Designing a minibinder against protein-glutamate methylesterase/protein-glutamine glutaminase

A tyrosine on a strand of the target, protein-glutamate methylesterase/protein-glutamine glutaminase, offers a binder a ring to lean on, plus a hydroxyl and an exposed backbone for hydrogen bonds. Our 86-residue minibinder starts with a helix laid against it. All structures and outcomes described here are computed predictions, plausible but unverified by experiment.

Target: MAEANIMIVEDEVLFAKDLKDLLESWGYTVPALVSTGEEAIEKAGEMKPDLVLMDIVLKGGMDGIESADLIRTRFKIPVVYLTAYADDETVQRAKITEPYGYVLKPLEERDLHVTLEIALYMYAKYGVRTKEN

Starting binder: DDDEDESAKAFLRGQKRKLSKIVSELFNSDDDDDDDDDDDDLIDRLTDIRSDLMRFDTNSRYFRVRRRMMLDNISMLIAFLAAHLQ

This is the structural model for those sequences.
Amino acid sequence: MAEANIMIVEDEVLFAKDLKDLLESWGYTVPALVSTGEEAIEKAGEMKPDLVLMDIVLKGGMDGIESADLIRTRFKIPVVYLTAYADDETVQRAKITEPYGYVLKPLEERDLHVTLEIALYMYAKYGVRTKEN
Amino acid sequence: DDDEDESAKAFLRGQKRKLSKIVSELFNSDDDDDDDDDDDDLIDRLTDIRSDLMRFDTNSRYFRVRRRMMLDNISMLIAFLAAHLQ
């Protein structure tokens, strides 16, 4: 088990609260729940969480993939995506940003837990990946 | 409700448990163990999980979508471990 501060970016309030409760039950700390890509960038810069759990589809102007790429490149914070049962095009766009993993909705707890642990391990060992990787 | 979906879910739960155990070993290993030998064994175990995912015979769309997710995530971990051995 790794201790970590994980920021959640999700525009569905009840789902975001369920995610927070779940992560806390595993021993993580969730210092922020945000609902837009723009807010995620601001909060990531302020709080410097260990990982950002980012819904790919967000309401507003900036989608989660755009937000995650900026958070990764500006702040060197690993990102794991949440995605609805998305088509191949959406998954391929997300993979180009070189995330530390992704988890499909509807959420299965073991998928999320394992993916977060992998991401935190990879970050601790190797830092944030760049385009050259 | 599809019986094939339930069979695929059960198979995936088994593979997820194997993966979770590997990750737990990565975080909880003692420093006095030889990590280089353990990394080779972990890559073999991850590769076995990938092979089992590729070979599971089902028509379940639920499985095909979730397999892609697991294959992608496992491949990223294998690449990190292999690079660490370099």

That tyrosine is target Y102, and it meets the binder's helix 3. The binder's helix 1 follows a neighboring target helix, from charged R110 and D111 to the greasier V114, I118 and Y121. Each variant is made from, and compared with, the best design so far, called the working design.

Variant 1. If R17Y/V23H/N73Q is applied, predicted binding falls sharply. No reliable pose emerges, so the starting design stays. Binder R17 originally sits near like-charged target R110, V23 rests on target I118, and N73 hydrogen-bonds to the target's Y102 backbone. A polar histidine may suit the greasy patch poorly, but the edits cannot be judged separately.

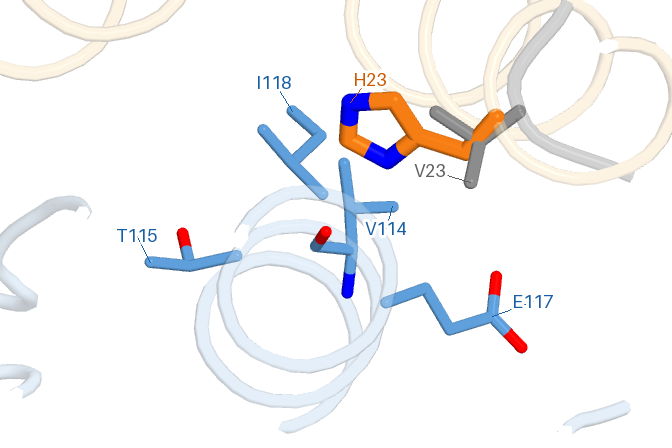
V23H overlaid on the earlier pose, with the old side chain gray, the new one orange, and target V114, T115, E117 and I118 blue. In every panel, a dashed line is a polar contact in that particular model; the text follows the consensus of the predictions, so the two can differ.

Variant 2. Next is L26Y/D72E/H84D, which is predicted to bind more weakly than the working design. Binder Y26 still meets target Y121. E72 keeps the salt bridge to target K95 but loses the hydrogen bond to Y102, and D84 loses a backbone hydrogen bond to target Y126. Binder R66 also gives up its salt bridge to target D111. These polar losses may add up, and the edits are dropped.

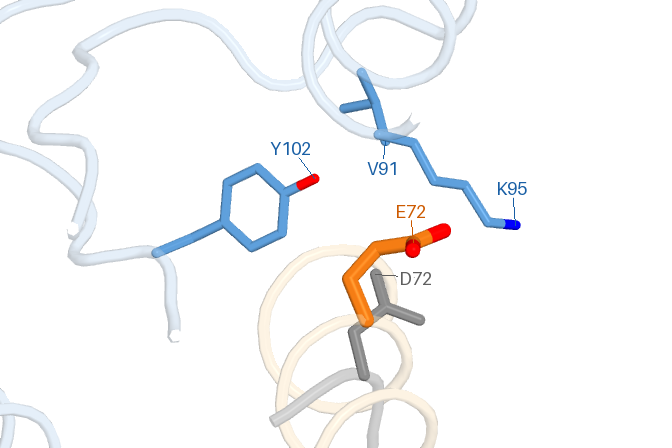
D72E beside target V91, K95 and Y102.

Variant 3. The short version for R66I: much worse predicted binding. On helix 3, binder R66 hydrogen-bonds to the backbone of target L104 and P106 and pairs with D111. Isoleucine's short, uncharged side chain can do neither, which may be why the variant has no dependable pose. Arginine stays.

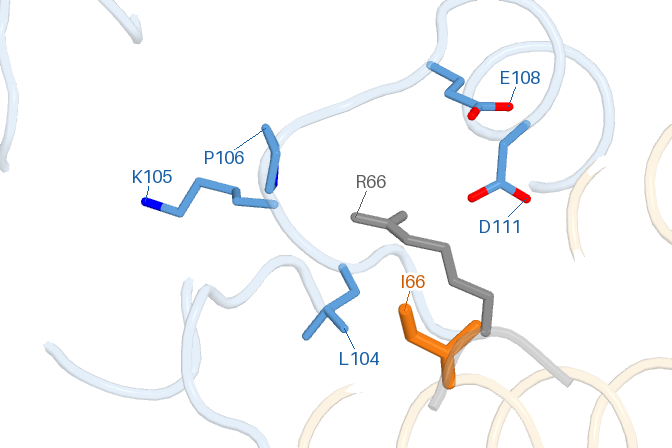
R66I with target L104, K105, P106, E108 and D111.

Variant 4. K16E/V23L/Y62H versus the working design: the predicted advantage goes to the working design. Binder K16 forms salt bridges with target E108 and D111, whereas E16 puts a negative charge beside D111. H62 trades a hydrogen bond to target E108 for contact with P106, and L23 still meets target I118. Charge repulsion is a plausible cause, though it is not isolated here.

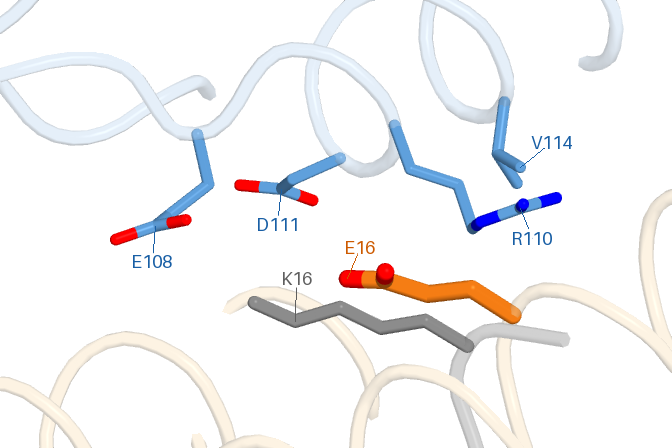
K16E near target E108, R110, D111 and V114.

Variant 5. With F27W included, the binder is expected to outbind the working design. On helix 1, F27 lies against target E117 and Y121. Tryptophan keeps both, reaches target A2 and L120, and hydrogen-bonds to E117, including its backbone. The broader ring and its NH donor probably suit this mixed greasy and polar surface. F27W is carried forward.

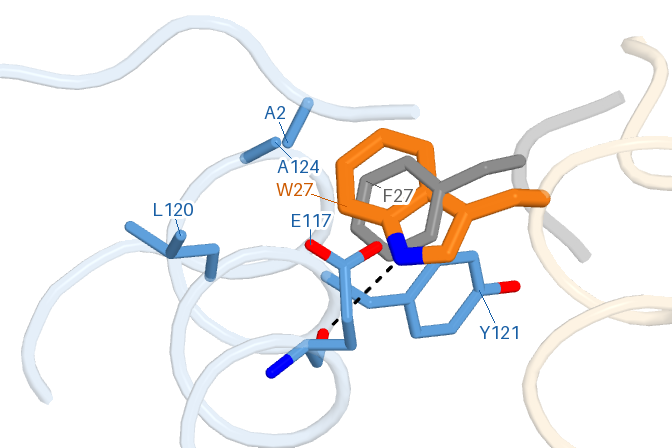
F27W among target A2, E117, L120, Y121 and A124.

Variant 6. If H84Q is applied, predicted binding goes up. Near the end of helix 3, H84 leans on target Y126, while glutamine only grazes target K125. Elsewhere, binder M76 picks up target G101. These small changes do not clearly explain the gain, but H84Q joins the working design.

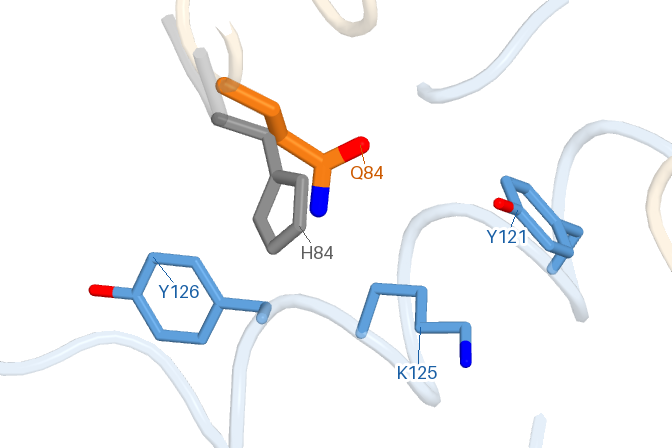
H84Q with target Y121, K125 and Y126.

Variant 7. M69Y, once evaluated, is predicted to bind more weakly than the working design. Binder M69, on helix 3, nestles among target Y102, V103, L104 and D111. Tyrosine gains target T83 but leaves V103 and D111, and binder D72 loses its hydrogen bond to target Y102. A rigid ring probably follows this surface less well than flexible methionine, which stays.

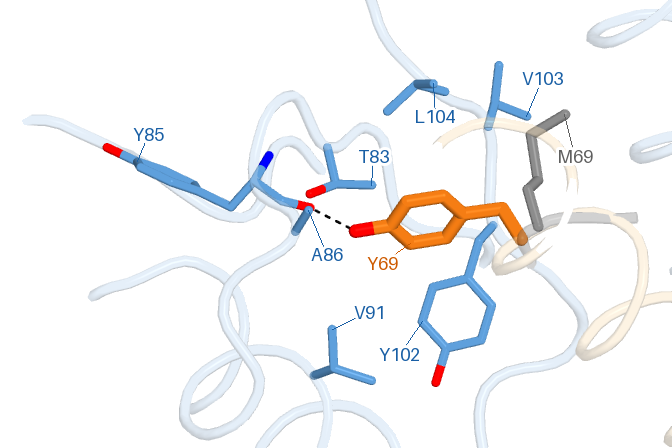
M69Y amid target T83, Y85, A86, V91, Y102, V103 and L104.

Variant 8. The short version for F80Y: a large drop in predicted binding. In the working design, F80 on helix 3 touches target Y121, M122 and K125. Tyrosine keeps only M122 and adds target Y126. Its hydroxyl may be hard to accommodate where the plain ring sits, although the contacts hardly account for so large a drop. F80 is retained.

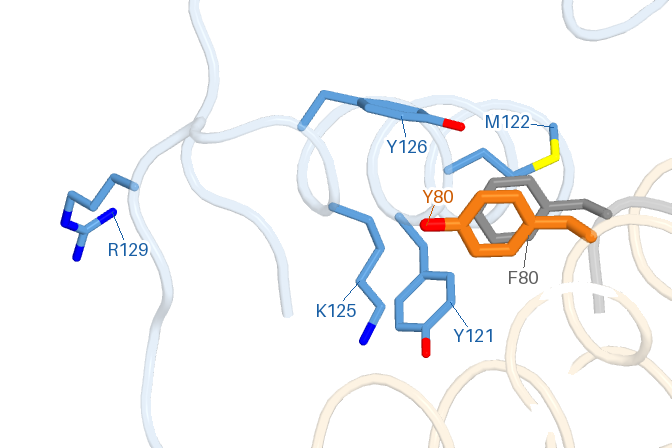
F80Y beside target Y121, M122, K125, Y126 and R129.

Variant 9. D39L/V65P/N73A versus the working design: advantage to the variant in predicted binding. Binder position 39, on helix 2, has no lasting target contact either way. P65 keeps target L104 and exchanges A86 for Y85, while A73 gives up the hydrogen bond to the target's Y102 backbone. Proline may steady the start of helix 3, and alanine favors helices, but no single edit can take the credit. All three are carried forward.

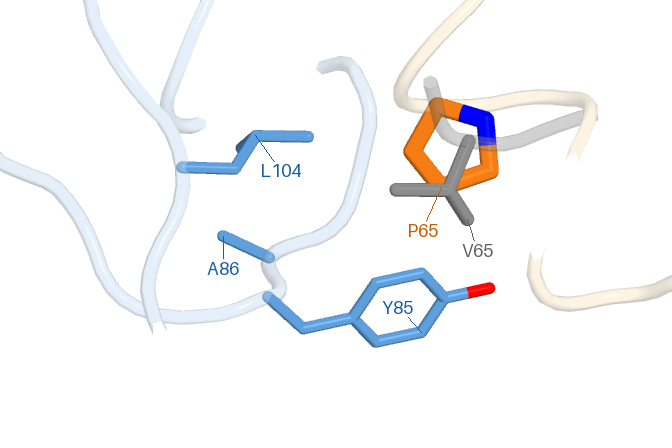
V65P next to target Y85, A86 and L104.

Variant 10. As long as M69A is included, the binder is expected to underperform the working design. Alanine still touches target Y102 but cannot reach V103, L104 or D111, and binder K16 loses its salt bridges. Together with M69Y, this suggests that the position needs both length and flexibility. Methionine stays.

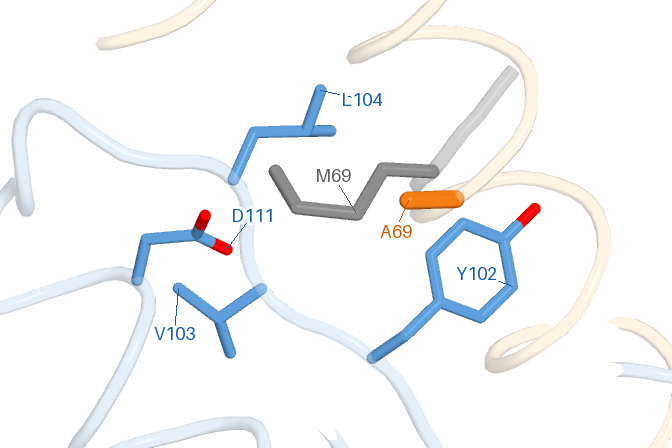
M69A with target Y102, V103, L104 and D111.

Variant 11. If L12Y is applied, predicted binding stays about flat. Neither side chain makes steady target contact from this spot on helix 1, which probably explains the indifference. Contacts gained elsewhere bring no clear benefit, and the edit is not kept.

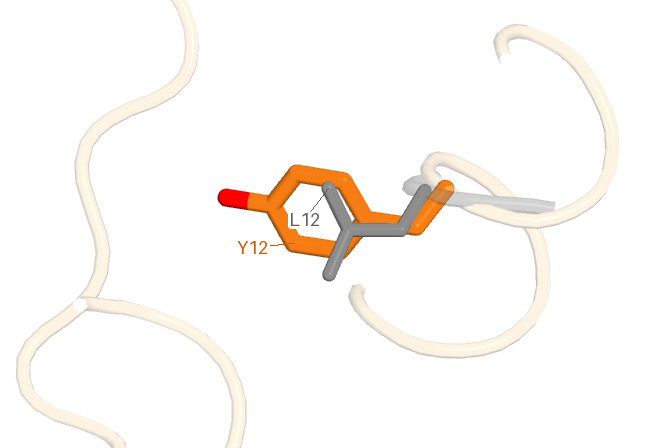
L12Y, with no target residue close enough to draw.

Variant 12. Next comes R66W, predicted to bind far more weakly than the working design. By now binder R66 only brushes target L104, K105 and P106. With tryptophan the pose shifts: W66 meets target T83, V91 and Y102, binder K16 loses its salt bridge to target E108, and binder L19 and V23 leave target V114. Given R66I too, a slender, charged side chain here may help set the pose. R66 remains.

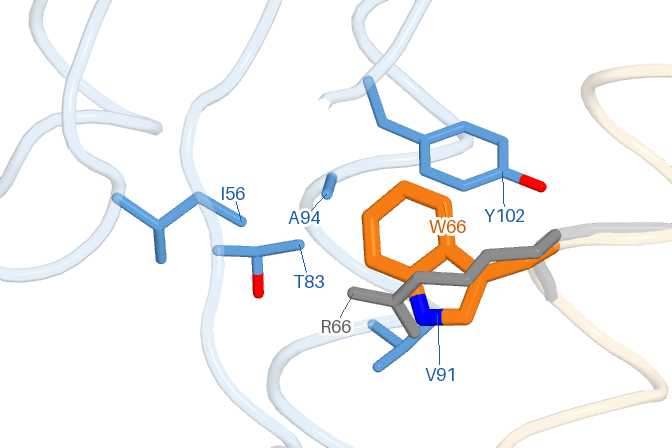
R66W, with the old binder overlaid on the new pose, near target I56, T83, V91, A94 and Y102.

Variant 13. The short version for V23A/P65K/F80W: much worse predicted binding. The edits shrink the binder's contact residue for target V114, E117 and I118, put a charge where proline meets target Y85 and L104, and enlarge the ring beside target M122. Any of these could hurt, and without a trustworthy pose the cause stays open. None is kept.

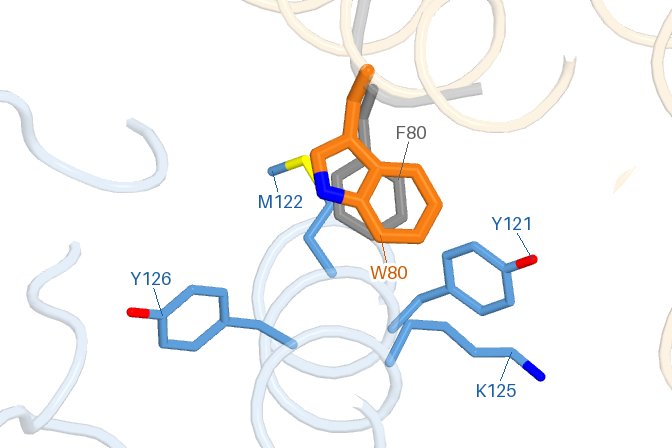
F80W overlaid on the earlier pose, with target Y121, M122, K125 and Y126.

Variant 14. D30E/R61A/F80Y versus the working design: the working design wins on predicted binding. In a binder loop, D30 hydrogen-bonds to target Y121 and forms a salt bridge with K125, while E30 merely touches K125. A61 loses a faint contact with target Y85, and Y80 again trades target Y121 and K125 for Y126. Since F80Y hurts alone, it probably contributes, though this drop is smaller.

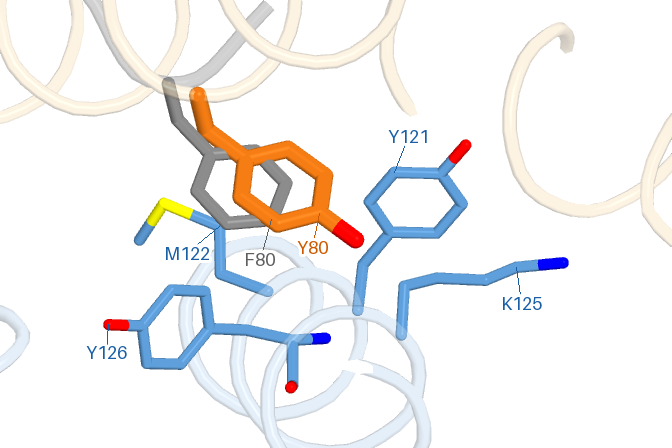
F80Y near target Y121, M122, K125 and Y126.

Variant 15. With D72F included, the binder is expected to track the working design closely. On helix 3, aspartate's salt bridge to target K95 and hydrogen bond to Y102 give way to a ring lying against target K95, P99, G101 and Y102. The new packing seems to offset the lost polar bonds. D72 stays.

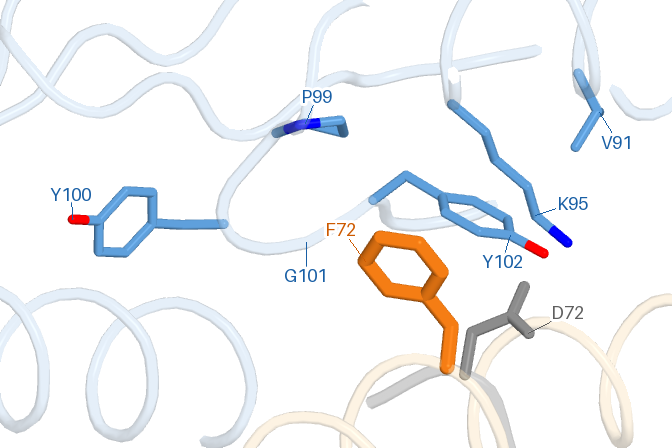
D72F among target V91, K95, P99, Y100, G101 and Y102.

Variant 16. If L26M/D30Y/R61L is applied, predicted binding holds roughly level. Binder M26 still meets target Y121, and L61 finds no regular partner. Y30 loses the salt bridge but lies along target Y121, A124 and K125, with backbone-mediated hydrogen bonds to the latter two. This may be another even trade, and the working design is unchanged.

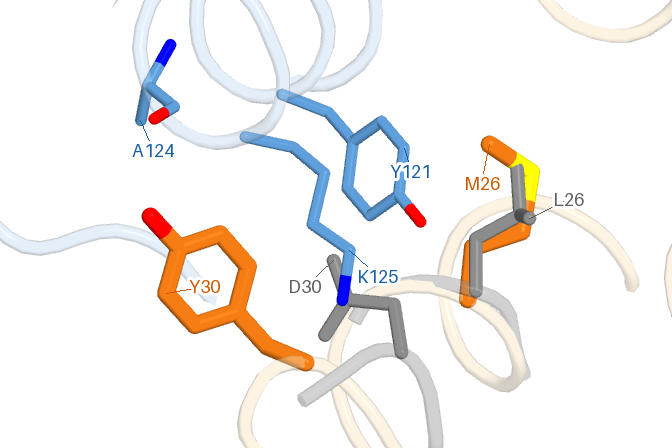
D30Y and L26M beside target Y121, A124 and K125.

Variant 17. Evaluating M76I gives weaker predicted binding than the working design. From helix 3, M76 spans target Y100 and M122, but isoleucine touches only M122. Binder R68 also loses its salt bridge to target D88. The branched side chain probably lacks the necessary reach, so methionine stays.

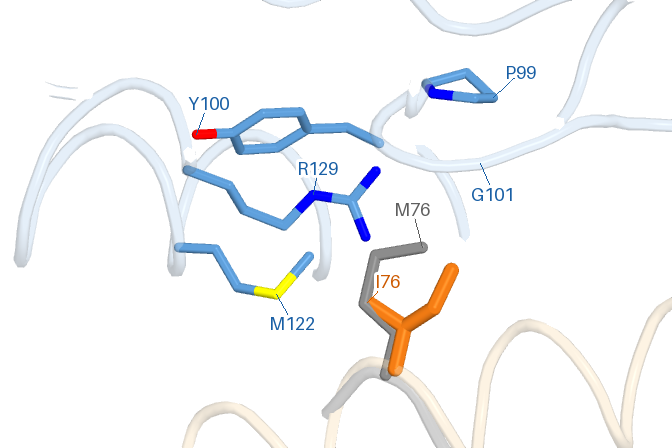
M76I with target P99, Y100, G101, M122 and R129.

Variant 18. The short version for S29Y: little or no change in predicted binding. Neither serine nor tyrosine holds on to the target from this end of helix 1, so the added ring apparently has little to do. Binder L77 gains contact with target M122, but the edit is not adopted.

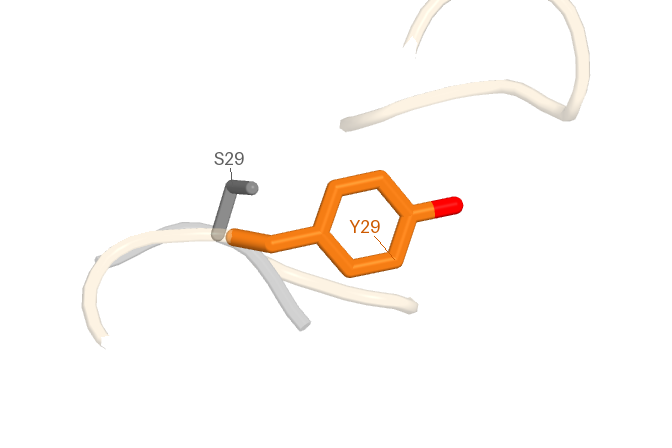
S29Y, with no target residue near enough to show.

The best design overall is variant 9, which carries F27W/D39L/V65P/N73A/H84Q. It is predicted to bind far better than the start, with a confidently modelled interface.

Final binder: DDDEDESAKAFLRGQKRKLSKIVSELWNSDDDDDDDDDLDDLIDRLTDIRSDLMRFDTNSRYFRPRRRMMLDAISMLIAFLAAQLQ

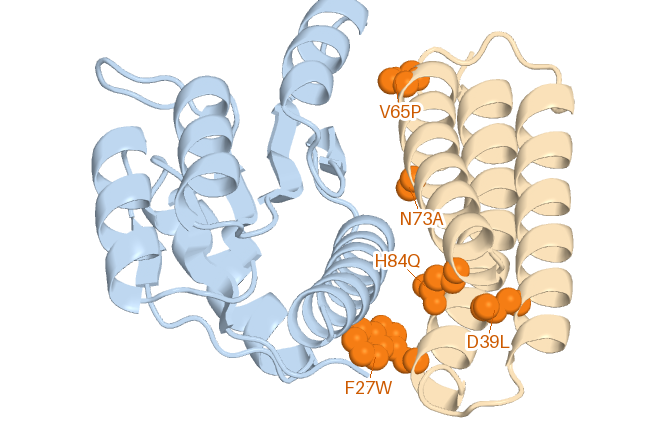
The final complex, with the target pale blue, the binder pale orange, and side chains that differ from the start as orange spheres.

So what does this target want? On the binder's helix 1, the predictions favor hydrophobic residues at 19, 23 and 26 against target V114, I118 and Y121, and a tryptophan at 27 that both packs and hydrogen-bonds. A positive charge at binder 16 complements target E108 and D111, though its reversal is tested only alongside other edits.

On helix 3, they favor arginine at 66, flexible methionines at 69 and 76, and a plain phenyl ring at 80 against target Y121, M122 and K125. Glutamine is preferred to histidine at binder 84, while L39, P65 and A73 are supported only as a group. Binder position 72 accepts aspartate or phenylalanine, and position 30 may allow a similar trade.

The predictions argue against swapping binder R66 for a hydrophobic residue, shrinking or stiffening M69, branching M76, or adding a hydroxyl to F80. Extra rings at binder 12 and 29, away from the target, bring no predicted gain.